# Nanobody substitutions against a DUF3828 domain-containing protein

Target, a DUF3828 domain-containing protein: MKQSLMLALCAASLAGCLNSPAGAEPCSAPDPALLQSTWQSFRTATLAGQPEQAARYHKFPLQLLPPMDGTQPLKITRPVFIKNYAELFQRGPADTEISLLTAMKKSGGKEYIPQTKFDTAKCAFVGPTRIEDYNFVYDKKAGWQIDSIFYGGNDFELAKSAELNR

Starting nanobody, numbered sequentially rather than by an antibody scheme: QVQLVESGGGLVQPGGRLRLSCAASGFTFSYFKMQWYRQSPGTERELVAAISHSGAATDYGDSVKGRFTISRDNAKTTVYLEMNSLKPEDTATYYCSAKLSSVTYWGRGTQVTVSS

Co-folded model of the target and the binder:
């Protein structure tokens, strides 16, 4: 009767447990409206001047991308973002550059929301996703997040100095 | 130093065509939306055409839609305006502009005159 016990052990090898558990997450596109609703919520937090709320829409370390040739991006952490929020995003220079807050006020909610393409085989969006100066990436768990921002050149050296003196 | 240098303006008869160019330097061109504006004496500048940083999206003023085409070449750091079926009301100084939300650069302009 030893073969029946070995067959019972093979049956008890959880062959019936090869049915996929209900916890497997299907790969499907998020709600097409999610990017627009994320943008509007981020816009609201930004206009309210709430650093902790605004930080929720970013992937850290956040890259600040300077407009001038040959200048390297600055990576900032969440604590640096929150502590220096007014200096980084609300203070405007005196010349051809304005703060990102002022720019968001001027665009007045008329910002272009790009169409997106989702590749279900790769479980990822195709190509870059950009609204105004903000570059978005998608994460299945966190949703849309800003991972980099095109950042005014006059304030870049001040942002670099603030990071070093945090 | 940032430069935007327009060229290709001139005198042309109604129904004619012109191609404007705007050569850019001193900044990371591929980050910027590019625009053409125009201005006649006694009027405000008006948007003629816009093209996204990648070239994937374009927009036009109502009066030029279907006649003008904006394009860009990021490798040559140049934006173009093809102007067809020109009318006397297209007479203006045409300006190239490079725009981020927080930064705007302007060229010096090039004159386009449409006259018989």

Every effect reported here rests on how a prediction model rates the interface, so structures and outcomes alike are computed rather than measured.

## CDR1 and CDR3 around target R130 and D133

The first candidate combines Y31→R and S101→I and is predicted to impair binding. In the starting nanobody, Y31 in CDR1 rests against target F150 and hydrogen bonds to target R130 through its backbone, while S101 in CDR3 hydrogen bonds to target E132 and D133. The candidate cannot be placed reliably on the target. Charge repulsion near R130 and the loss of a hydroxyl beside the acidic pair are both plausible causes.

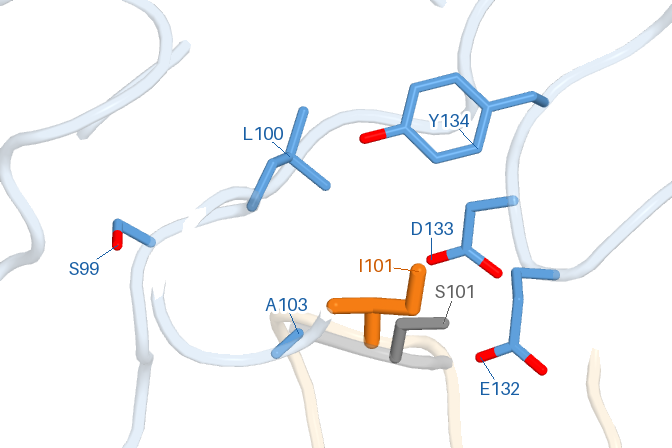
S101→I near target E132 and D133, with the old side chain in gray, the new one in orange and target residues in blue. Only one of the repeated predictions is pictured each time, with dashes for its possible hydrogen bonds; the description keeps to bonds found in a majority of the models.

Y31→H with T104→L is also predicted to impair binding. Histidine offers target F150 a smaller, more polar ring, and leucine replaces a threonine that only grazes target T96. The modelled placement is too uncertain to give new contacts, and neither substitution can be singled out.

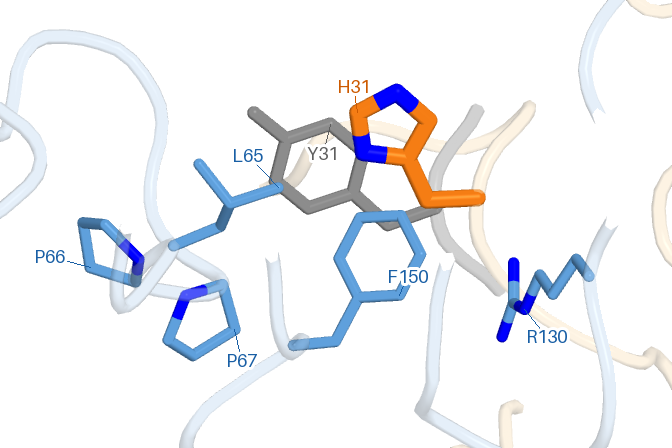
Y31→H with target P67, R130 and F150.

Pairing L100→P with V103→I leaves predicted binding about the same. Originally, binder L100 lies against target D133 and F150, and binder V103 against target E97 and G152. The candidate docks differently, with neither new residue in consistent contact, so it says little about what the original site tolerates. It is not carried forward.

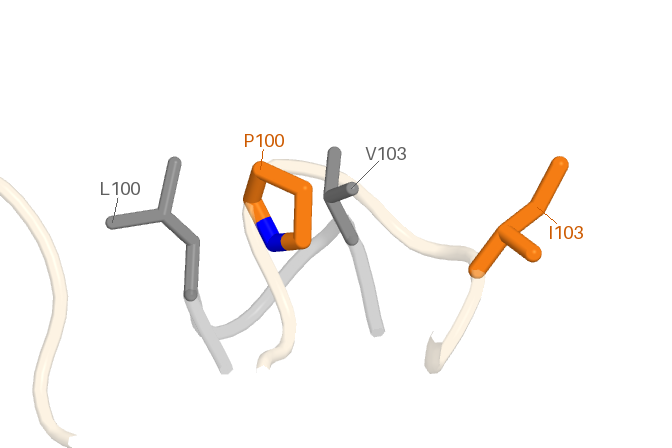
L100→P and V103→I, with the old binder laid onto the new pose.

S101→Y and S102→R together are predicted to impair binding. Binder S102 sits against target I98, their backbones hydrogen bonded, next to the bonds made by binder S101. Bulky replacements may not fit this close approach, although the model gives no dependable arrangement to confirm that.

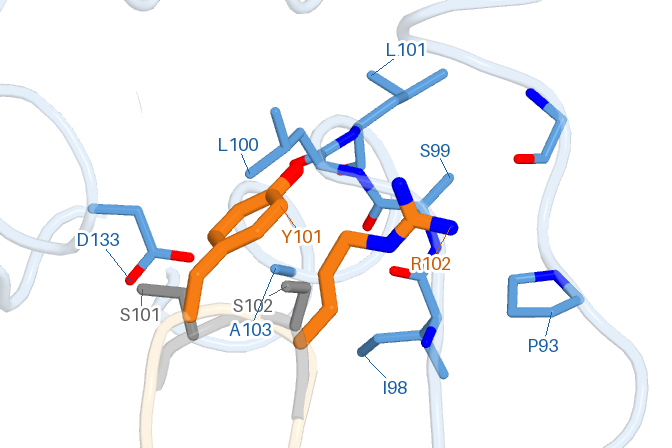
S101→Y and S102→R laid onto the earlier design's pose, near target I98, S99 and D133.

For Y31→F with F32→N, the prediction is again impaired binding. The original rings meet target F150 and P67, respectively. In the candidate the nanobody sits differently, with F31 against target Y112 and N32 lacking a stable partner. Losing the nonpolar cover over target P67 may matter, but its effect cannot be separated from losing the tyrosine hydroxyl.

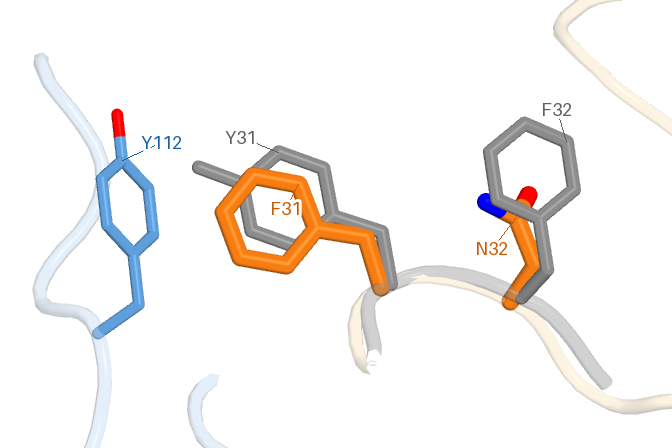
Y31→F and F32→N with target Y112, the old binder laid onto the new pose.

## CDR2 and the surroundings of target R130

A candidate carrying H53→E and Y105→Q is predicted to impair binding. Binder H53 in CDR2 leans on target R130 and hydrogen bonds to it, while binder Y105 brushes target P67 and M68. Glutamate could in principle pair with the arginine, but no trustworthy placement emerges. The starting nanobody remains the best design so far.

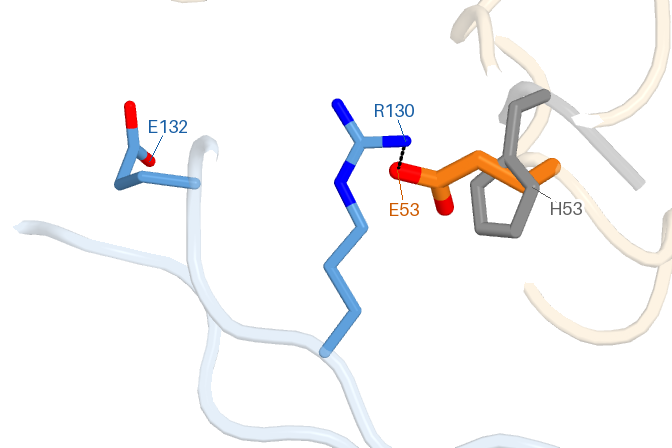
H53→E beside target R130 and E132.

On its own, S54→T is predicted to improve binding. Neither serine nor threonine at this CDR2 position touches the target consistently, so the contacts do not explain the gain. This candidate becomes the best design so far, and T54 is carried forward.

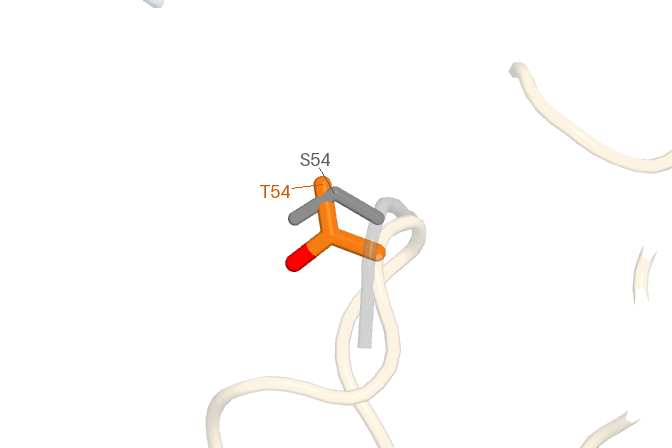
S54→T, with no target residue close enough to be drawn.

Added to that design, K33→P is predicted to impair binding. The lysine, in CDR1, has no lasting target contact, and the proline only skims target R130. However, the nanobody shifts, and its S102 no longer nestles against target I98. Proline restricts the backbone and removes an amide hydrogen, which may disturb how the binding loops are presented.

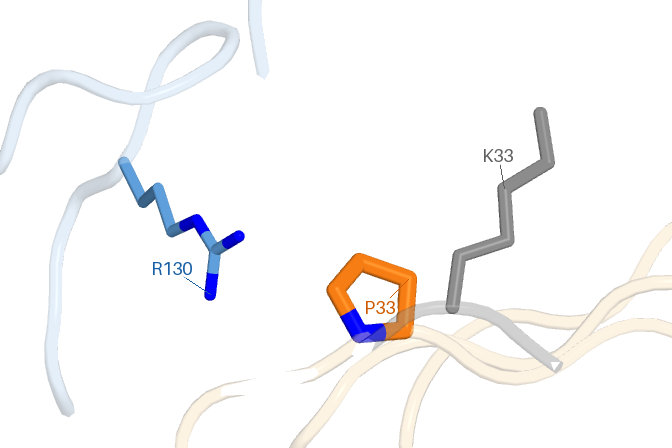
K33→P near target R130.

H53→F makes no appreciable difference to predicted binding. In the best design so far, the histidine lies against target R130 without a hydrogen bond, and phenylalanine does the same. Binder Y31 also gains contact with target P67. Either ring seems able to fill this position, and H53 stays.

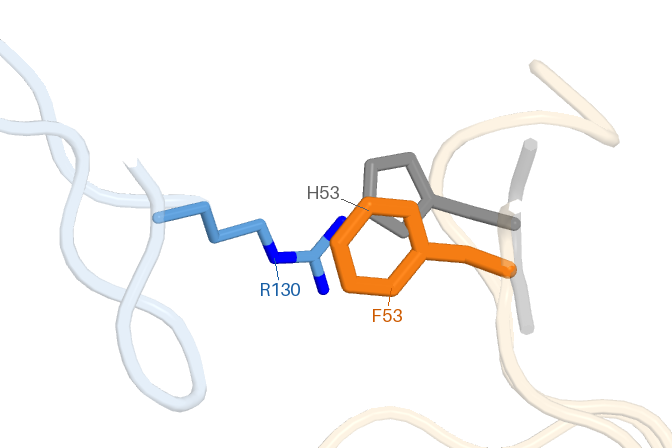
H53→F beside target R130.

## The target loops around P67 and T96

Together, T28→K and T104→S are predicted to improve binding. Binder T28 uses its backbone to hydrogen bond to target D69 and to the backbone of target P67. K28 keeps the P67 bond, settles against that proline, and adds hydrogen bonds to the backbone of target P66 and to target T71. The backbone of binder F27 now bonds to D69, and binder Y31 gains contact with P67.

At binder position 104, both threonine and serine share a backbone hydrogen bond with target T96. The fuller engagement of CDR1 is therefore the likelier explanation, though the substitutions are not tested separately. Both enter the best design so far.

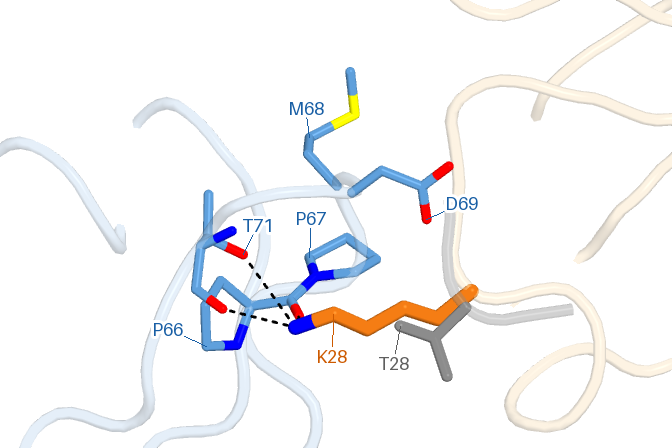
T28→K with target P66, P67, D69 and T71.

S52→T with the reversal S104→T leaves predicted binding essentially unchanged. Binder position 52 has no regular target partner before or after, and the backbone bond from position 104 to target T96 fades to a light touch. This suggests that the choice of serine or threonine at 104 matters little. The best design so far keeps S52 and S104.

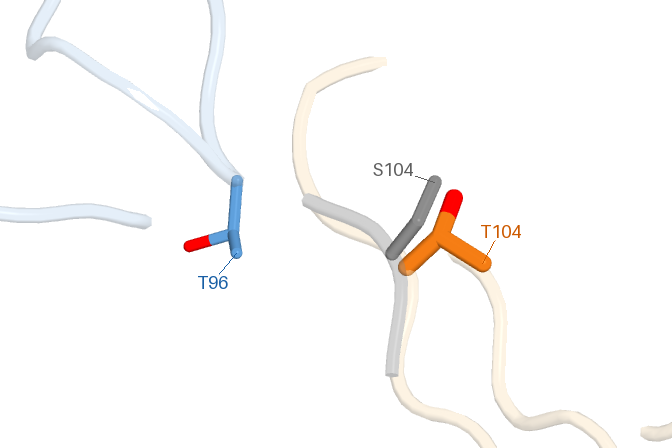
S104→T next to target T96.

The combination of F27→V and Y31→I is predicted to improve binding. I31 preserves the tyrosine's contacts with target P67 and F150 and its backbone bond to target R130, so these do not require an aromatic ring. V27 gives up the backbone bond to target D69 and only brushes target residues 67 to 69, while binder K28 loses its bonds to target T71. Smaller branched side chains may seat CDR1 more comfortably, but the contacts do not account for the gain. Both substitutions are carried forward.

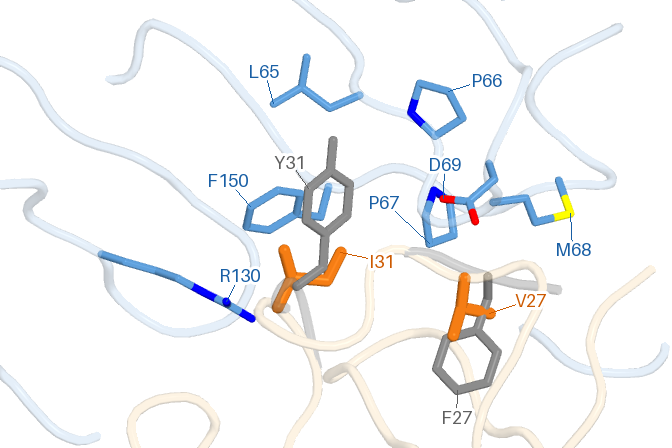
F27→V and Y31→I with target P67, M68, D69, R130 and F150.

## CDR3 along target E97, I98 and the acidic pair

L100→P with S101→K is predicted to impair binding severely. In the best design so far, binder L100 rests on target P67, and binder S101 hydrogen bonds to target E132 and D133. The model finds no convincing position for the candidate. Proline may distort the loop, and lysine may be too long for the serine's place despite its complementary charge. L100→P appeared earlier in a neutral candidate, but that one docked differently, so the loss cannot be assigned to lysine alone.

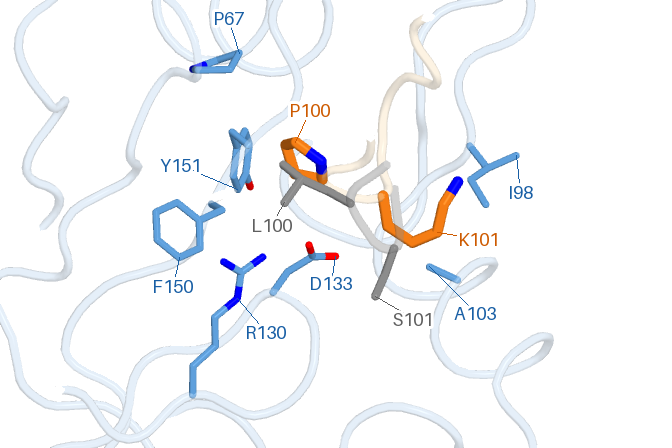
L100→P and S101→K near target P67, D133 and F150.

With V103→I and Y105→D, the model predicts impaired binding. Binder position 103 trades contact with target E97 for target P67 and G152, and position 105 loses its slight contact with target P67 and M68. The larger side chain may reposition CDR3, or the added negative charge may be unwelcome near a site with several acidic residues. Neither substitution is kept.

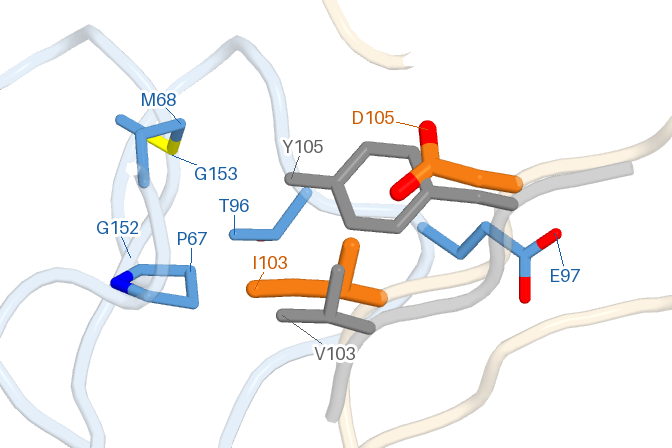
V103→I and Y105→D with target P67, M68, E97 and G152.

S101→R paired with S102→T is predicted to impair binding. Arginine forms a salt bridge with target E132 and keeps the backbone bond to target D133, but the serine's side-chain hydrogen bonds are gone. T102 holds on to target I98 and reaches target L100, yet loses the bonds that S102 makes to D133 in the best design so far. The binder's own L100 gains contact with D133. The salt bridge and extra packing apparently do not make up for the serines' hydrogen bonds, and both serines stay.

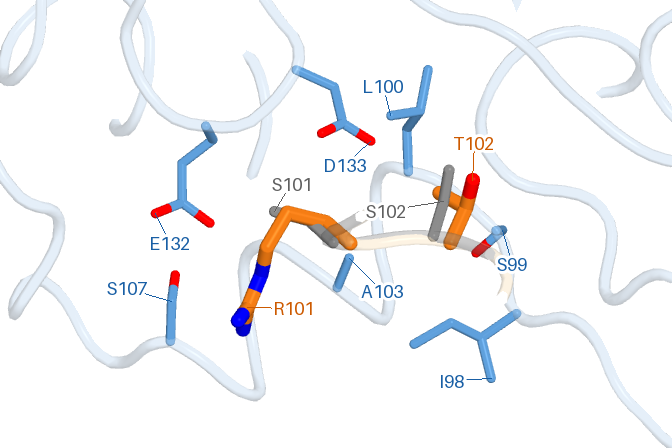
S101→R and S102→T with target I98, L100, E132 and D133.

## The whole interface

The best design overall carries F27→V, T28→K, Y31→I, S54→T and T104→S. Together they are predicted to improve binding greatly over the starting nanobody, and the interface is modelled with confidence.

Its sequence is: QVQLVESGGGLVQPGGRLRLSCAASGVKFSIFKMQWYRQSPGTERELVAAISHTGAATDYGDSVKGRFTISRDNAKTTVYLEMNSLKPEDTATYYCSAKLSSVSYWGRGTQVTVSS

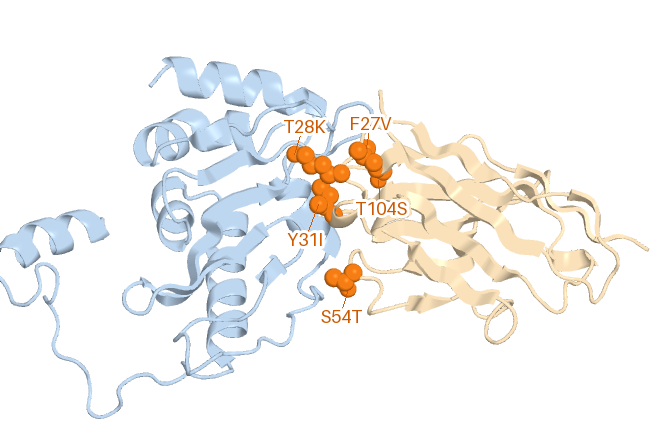
The final complex, with the target in pale blue, the binder in pale orange and the side chains that differ from the start as orange spheres.

The predictions favor a binder whose CDR1 closes around target P67. Binder K28, I31 and F32 all lie against this proline, joined by binder L100 from CDR3, while the backbones of binder G26 and K28 bond to those of target D69 and P67. A long side chain able to donate a hydrogen bond appears to suit position 28. Nonpolar side chains appear to suit 31, 32 and 100, with isoleucine at 31 enough to span target P67 and F150. In CDR2, either histidine or phenylalanine at 53 can rest on target R130, and threonine is favored over serine at 54 for reasons the contacts do not reveal.

In CDR3, the predictions favor small hydroxyl-bearing serines at 101 and 102, the first bonding to target E132 and D133 and the second to target I98 and D133. Binder V103 adds contact with target E97, and the backbone at 104 bonds to target T96. The predictions argue against proline at 33 and against enlarging the serine pair, even with a positive charge opposite the acidic residues. Polar replacements for the rings at 32, 53 and 105 also look risky, although that evidence, like the evidence for the serines, comes only from paired substitutions.